Q: What surface of the target does the binder cover?

A: The target is SEC22-like protein B, a vesicle trafficking protein, and the binder is a nanobody. It covers a helical face with both hydrophobic and acidic side chains, along with neighboring strands and loops. Every structure and outcome here reflects what a prediction model sees, and none is a laboratory measurement.

Q: The target sequence is: MLLLTMIARVADGLPLAASIQEDEQAFRDLQKYQSQAKQLFRKLNEQSPTRCTLEADTMSFHYIIEQGVCYLVLSEANFPKKLAFAFLEDLHSEFDEHRLFYFGYFSPPSVLHF

The starting binder is: DVQLVESGGGLVQAGGSLGLSCAASGTILSVLSSGWYRQAPGKQREMVATSYRSGFTYYADSAKGRFTISRDNAKNTVYLQMNSLKPEDTAVYYCNYLLRSRSEPLGNYWGQGTQVTVSS

Modelled complex:
Amino acid sequence: MLLLTMIARVADGLPLAASIQEDEQAFRDLQKYQSQAKQLFRKLNEQSPTRCTLEADTMSFHYIIEQGVCYLVLSEANFPKKLAFAFLEDLHSEFDEHRLFYFGYFSPPSVLHF
Amino acid sequence: DVQLVESGGGLVQAGGSLGLSCAASGTILSVLSSGWYRQAPGKQREMVATSYRSGFTYYADSAKGRFTISRDNAKNTVYLQMNSLKPEDTAVYYCNYLLRSRSEPLGNYWGQGTQVTVSS
């Protein structure tokens, strides 16, 4: 299943949005994975792969980059990659339709605190 | 802003069937996923089934082959048909939506829950 969804601006790695699909009481490892994702965002640049899967223990990160925005999910390692990337494309489609609204409307402080 | 209303829970004998529904209402701009989770007493909440906007569905192993998720996009309603019910399916069932609303660009919403009890 998908456990964590994050959206970040590539230029500075700023998290723009996040959602957690798993029960917070089960989330001993959540802070670890959120930290790893934030570290990844800070390393991204214009030469980074625009579609990527990264293994993290029993979990996988999947991300796409479109027009300076990174769309990332955390899944269990056995979750179908095809489904993970289909979800990321749907997420990009929603965010892109309203990209001016999100970039102009999102307050970094209210988004950065998961 | 966004409200979820679950229905269809109740008491059923083992081997029986039950249909759940969950209607989302409010300022919903688009839906990315909708699905069902359950929580038995003293246990953690677990995913049962999720339907994605792409048309893909994903089931927990415990639900595979017995439960069917479906949706009606015009009504913003997600359904769970539960067949061959077992006593271990006894739980509170919660619907979940991941959606864009007027106030939240990536909102995770939960219903109040509906009790499903399977007697042996």

How should I read the steps?

A: Each is compared with the baseline, the best design so far. Mutations are always in the binder, and the residues they touch are the target's. Numbering runs sequentially along each chain, with no antibody scheme.

Q: Binder S30 hydrogen-bonds to target E94, Y58 rests on F79, P80 and L83, and L106 on T5, A17, A18 and S19. Does S30->Q + Y58->S + L106->F hurt or help binding?

A: It hurts badly in the prediction, and no reliable pose emerges. With the mutations made together, none can be singled out.

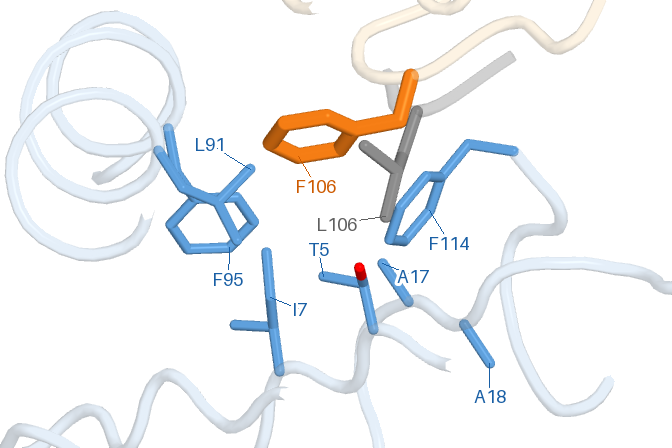
The L106->F site with target T5, I7, A17, A18, L91 and F95, showing the old side chain in gray, the new one in orange and target residues in blue. Each close-up shows one of several predicted models, with close polar atoms joined by dashes; the text counts only contacts that most of the models share.

Q: Binder R53 lies against target D90 and E94, forms salt bridges with both and hydrogen-bonds to the D90 backbone. Could R53->H boost affinity?

A: No, predicted binding stays about level, and the baseline stands. Histidine touches only D90, while the backbone of binder S101 gains a hydrogen bond to target Y102. The salt bridges seem dispensable, perhaps because water competes for these charges.

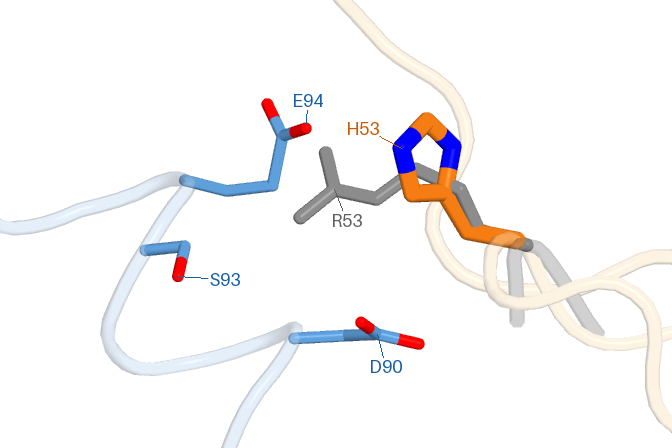
R53->H beside target D90, S93 and E94.

Q: Is S30->A, at the CDR1 serine that hydrogen-bonds to target E94, likely to hurt the interaction?

A: No, it is predicted to help greatly and becomes the baseline. Alanine packs against E94, and binder S54 settles onto target A86 and D90, though binder L32 and R53 give up some contacts. The hydroxyl may have cost more to strip of water than its bond repaid.

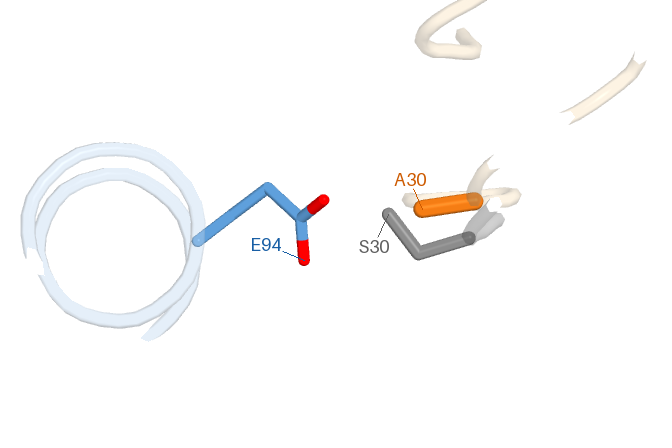
S30->A beside target E94.

Q: In CDR3, R100 forms a salt bridge with target E94 and both packs against and hydrogen-bonds to H98. Does the R100->K variant bind more tightly or more loosely?

A: More loosely, by the prediction. Lysine keeps the salt bridge and hydrogen bond and adds a bond to the E94 backbone, but no longer packs on H98. Packing may count for more than polar bonds here.

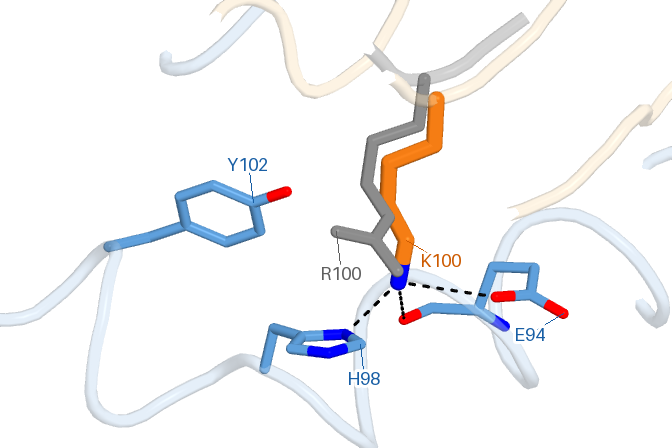
R100->K with target E94, H98 and Y102.

Q: Binder S33 has no steady contact with the target. Good or bad for binding: S33->D?

A: Very bad, as modelled, with no dependable pose. The position is near target F87, so a plausible cause is a charge buried beside a hydrophobic ring.

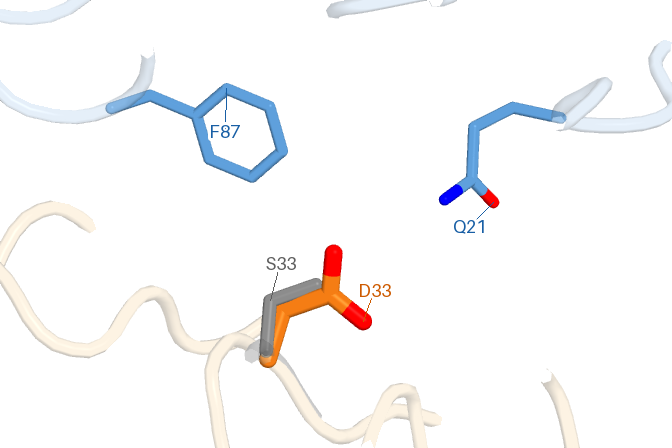
S33->D near target Q21 and F87.

Q: F56, in CDR2, lies on target L83 and A86. Does F56->I hurt or help?

A: It is predicted to hurt a great deal. Isoleucine reaches only L83, and binder R53 loses its hold on target D90. A flat ring probably covers this stretch of helix better than a shorter, branched side chain.

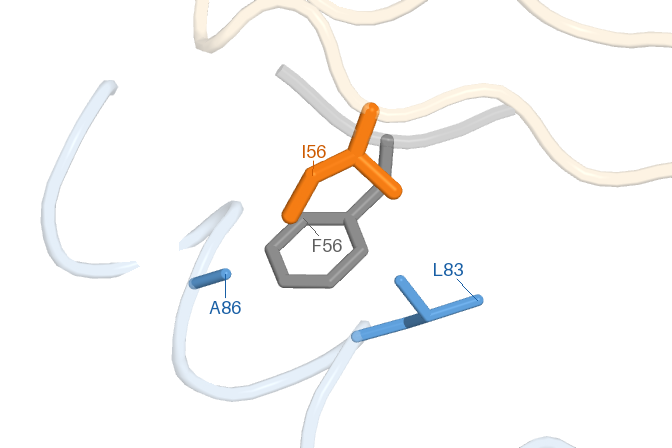
F56->I with target L83 and A86.

Q: Binder N108 hydrogen-bonds to the backbone of target I20 and touches Q21. Could N108->Y strengthen binding?

A: No, computed binding is about the same, so the baseline stays. The pose shifts, and tyrosine lies against target S19 and F106. The new packing may simply offset the lost bond.

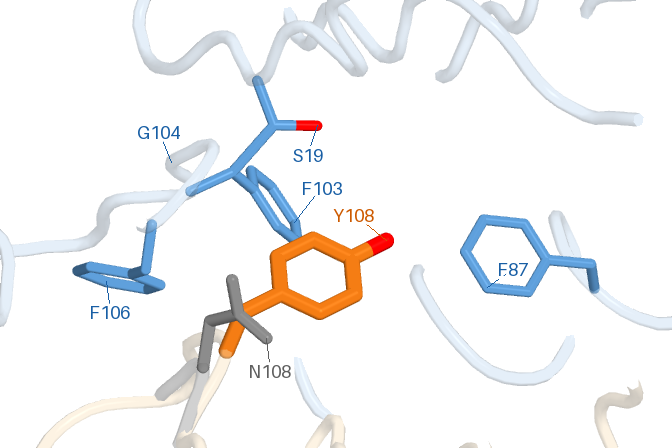
N108->Y with the old binder laid onto the new pose, near target S19, F87, F103, G104 and F106.

Q: Back to binder R100, with its salt bridge to target E94 and its contacts with H98. Is R100->L likely to hurt?

A: No, it should help, according to the prediction, and it is carried forward. Leucine packs against target E94, F95 and Y102, while binder L29 gains target H98 and F101. Together with the lysine result, this suggests that the aromatic surroundings reward nonpolar packing more than charge.

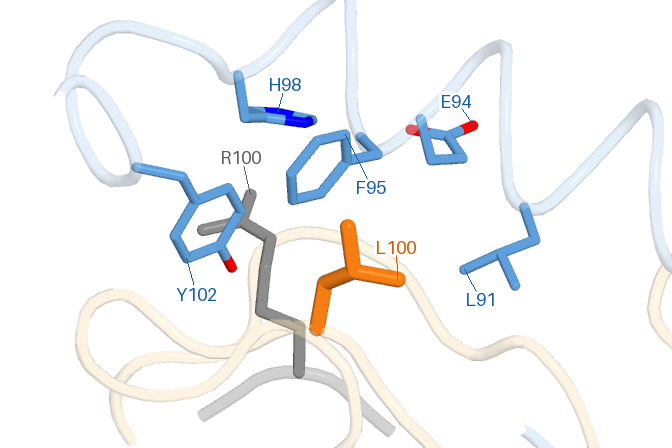
R100->L among target L91, E94, F95, H98 and Y102.

Q: Binder S101 hydrogen-bonds through its backbone to target Y102. Is binding tighter or looser with S101->F?

A: Far looser, in the model. That bond survives, but binder E104 loses its own to Y102, Y52 loses one to target L2, and L32 leaves target F87. Other contacts appear, so the cause is unclear; the bulky ring may disturb the loop.

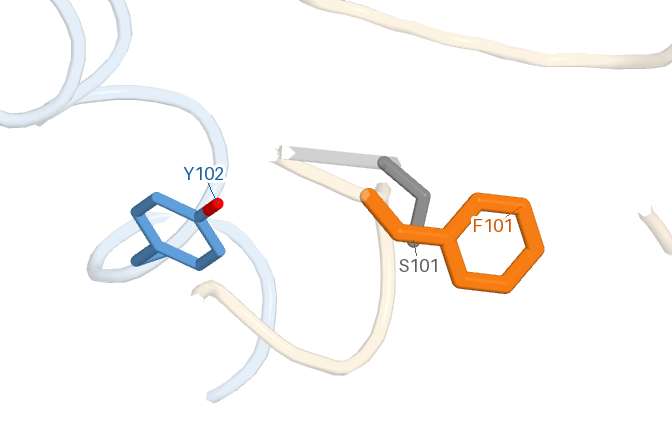
S101->F beside target Y102.

Q: Binder R53 now touches target D90 and forms a salt bridge with E94, R102 rests on target F101, and the E104 backbone bonds to target Y102. Good or bad: R53->K + R102->P + E104->N?

A: Good, as predicted, and all three join the baseline. Lysine and proline keep their predecessors' contacts, while asparagine only grazes Y102. Binder P105 gains target I7, and Y58 gains L83. Proline may steady CDR3, but no single mutation can take the credit.

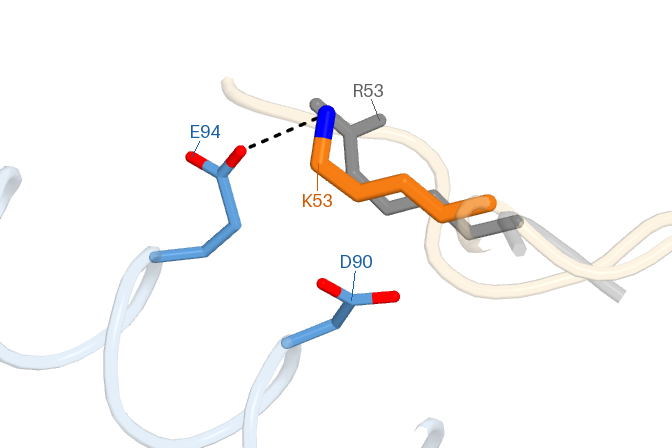
The R53->K site with target D90 and E94.

Q: Binder N96 hydrogen-bonds to target Q21. Does N96->D hurt or help?

A: Neither, in the prediction, and the baseline holds. Aspartate hardly reaches Q21, so that bond probably contributes little.

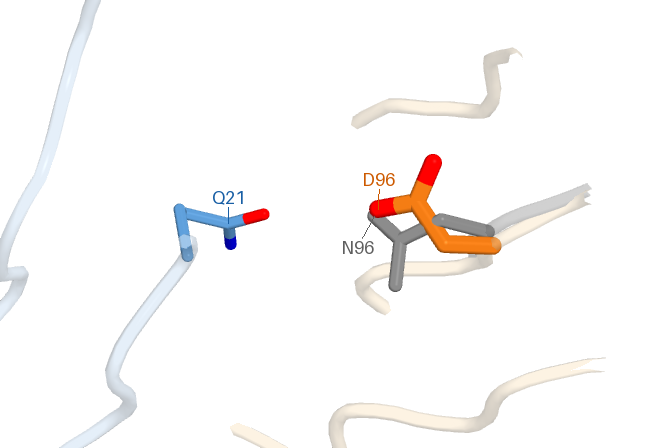
N96->D beside target Q21.

Q: Binder Y58 covers target M1, F79, P80 and L83, L98 touches F87, and the S101 backbone bonds to Y102. Could Y58->P + L98->V + S101->Q boost binding?

A: No, predicted binding falls. Proline makes no lasting contact, valine leaves F87 and just brushes target S19 and Q21, and glutamine keeps the backbone bond. Lost hydrophobic coverage is a likely cause, though the mutations' shares cannot be separated.

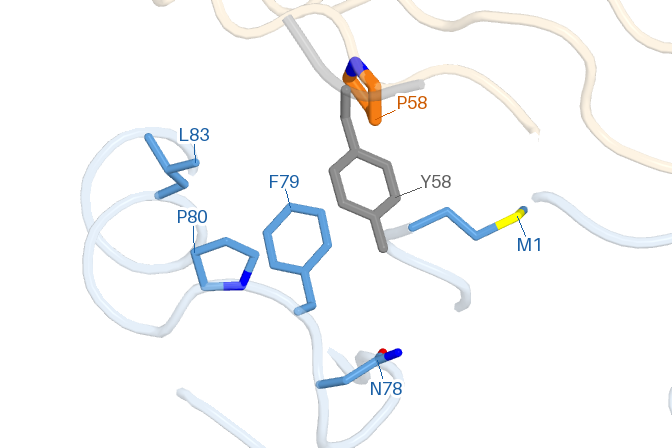
The Y58->P site with target M1, N78, F79, P80 and L83.

Q: Binder L29 sits on target H98 and F101, N104 grazes Y102, and L106 nestles among T5, M6, I7, A17, A18 and L91. Is L29->N + N104->I + L106->Y likely to hurt?

A: Yes, the predicted loss is large, and the model finds no convincing pose. A polar residue at 29 or extra bulk at 106 could be responsible, but neither is isolated.

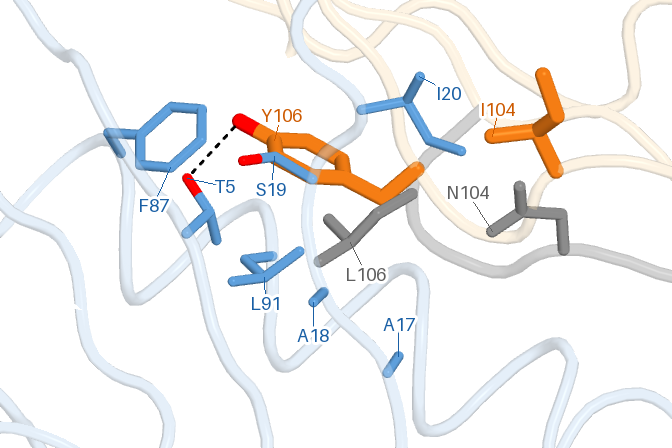
L106->Y and N104->I with target T5, A17, A18, S19, I20, F87 and L91.

Q: Binder P105 fits among target I7, A17, F95, Y102 and Y105. Does the P105->Y variant bind more tightly or more loosely?

A: Much more loosely, as computed. The tyrosine touches target A17, F95, Y102 and F106 and bonds to Y102 through its backbone, but misses I7. Binder L106 also loses target M6 and I7. The larger residue seems to keep the loop from seating fully against the strand.

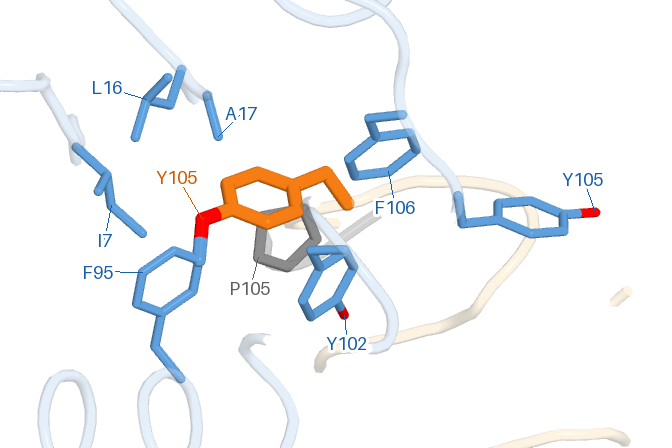
P105->Y among target I7, A17, F95, Y102, Y105 and F106.

Q: Take the same proline in that largely hydrophobic hollow. Good or bad: P105->E?

A: Bad, the prediction says, though less so than tyrosine. Glutamate retains only target Y102. Both replacements suggest that the site suits a compact nonpolar residue, and proline's rigidity may also matter.

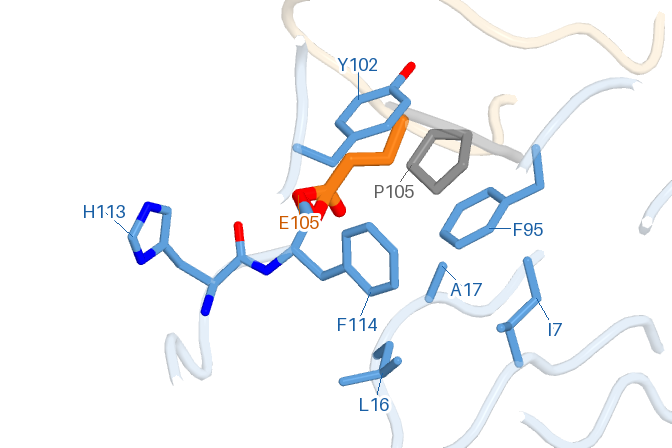
P105->E with target I7, L16, A17, F95 and Y102.

Q: Binder L106 contacts the target strands at T5, M6, I7, A17 and A18, plus L91 on the helix. Does L106->F alone hurt or help?

A: It hurts severely in the model. Phenylalanine keeps most of these partners and trades M6 for S19, but binder P105 comes off target I7. The pocket appears sized for leucine. This might also help explain the earlier combinations that put an aromatic ring here.

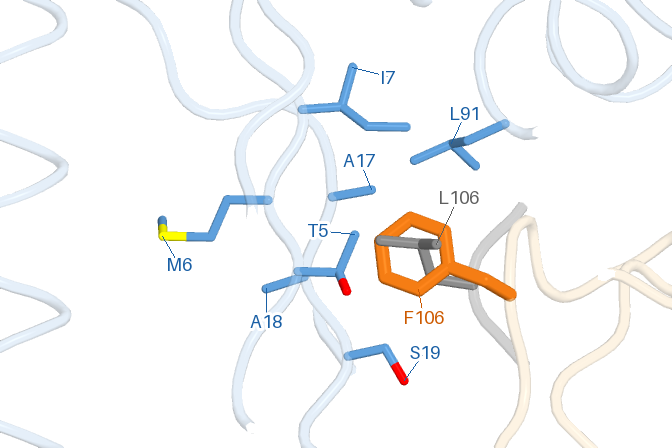
L106->F among target T5, M6, I7, A17, A18, S19 and L91.

Q: Binder N108 still hydrogen-bonds to the backbone of target I20. Could N108->V raise affinity?

A: No, it is expected to stay level, and asparagine remains. Valine rests against target S19 and Q21, and binder L98 also reaches Q21. As with tyrosine, packing seems able to stand in for the bond.

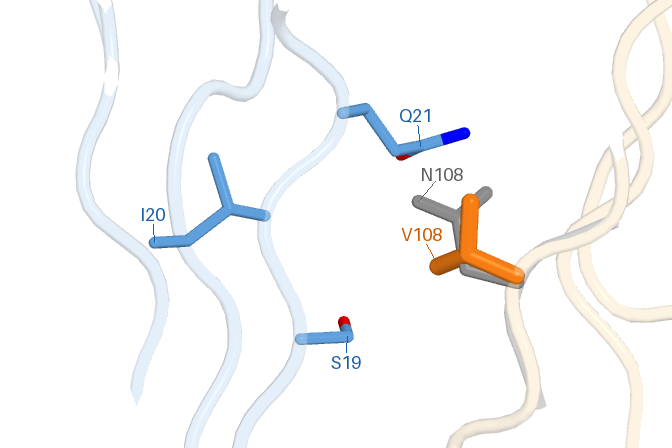
N108->V with target S19, I20 and Q21.

Q: Y52, in CDR2, spans target L2, L83 and F87. Is Y52->Q likely to hurt?

A: Yes, the model predicts a steep drop. Glutamine holds only F87, and binder M47 and Y58 both lose target M1. A broad ring is probably needed to bridge these hydrophobic residues and position its neighbors.

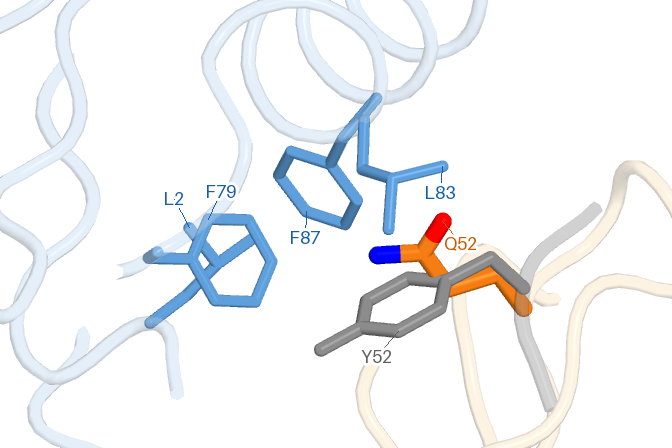
Y52->Q with target L2, F79, L83 and F87.

Q: Binder K53 touches target D90 and pairs with E94, P102 rests on F101, and P105 fills the hollow by I7, A17 and F95. Is binding tighter or looser with K53->R + P102->R + P105->G?

A: Far looser, as predicted. Arginine at 53 keeps the same contacts, but arginine at 102 scarcely meets target F101, and glycine only skims Y102 and S110. Binder S101 also loses its backbone bond. An emptied hollow and a floppier loop would fit the other results at 105, though the mutations are not tested apart here.

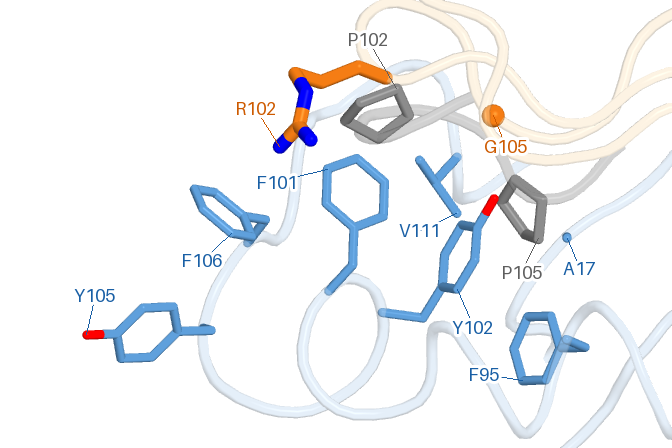
P105->G and P102->R with target A17, F95, F101, Y102 and Y105.

Q: Which design is best overall?

A: The one carrying S30->A + R53->K + R100->L + R102->P + E104->N. It is predicted to bind far better than the start, with a confidently modelled interface.

Its sequence is: DVQLVESGGGLVQAGGSLGLSCAASGTILAVLSSGWYRQAPGKQREMVATSYKSGFTYYADSAKGRFTISRDNAKNTVYLQMNSLKPEDTAVYYCNYLLLSPSNPLGNYWGQGTQVTVSS

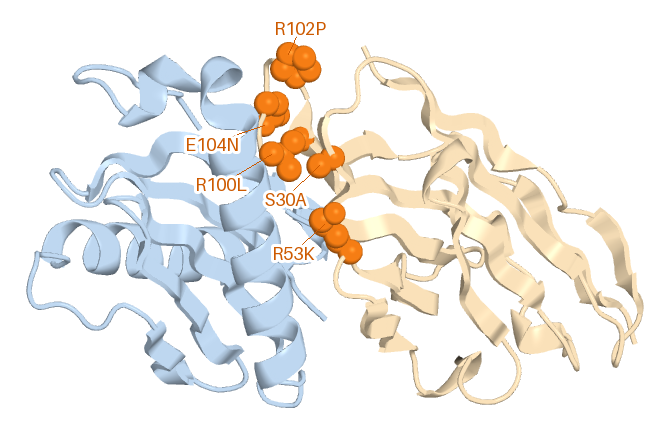
The final complex, with the target pale blue, the binder pale orange and side chains that differ from the start as orange spheres.

Q: What does this target want from a binder?

A: The predictions favor well-fitted hydrophobic contact. In CDR2, they favor aromatic rings at binder 52 and 56, over the patch around target L83. Tyrosine at 58 extends that cover, though it is only changed in combinations. In CDR3, they favor proline at 105 and leucine at 106, fitted between the target's strands and helical face.

Near target E94, they favor alanine at binder 30 and leucine at 100 over the original polar residues. Lysine at 53, proline at 102 and asparagine at 104 are supported only as a group. The polar bonds made by binder 53, 96 and 108 appear replaceable.

They argue against aspartate at binder 33, phenylalanine at 101, aromatic bulk at 105 or 106, a negative charge at 105, and giving up the rings at 52 or 56.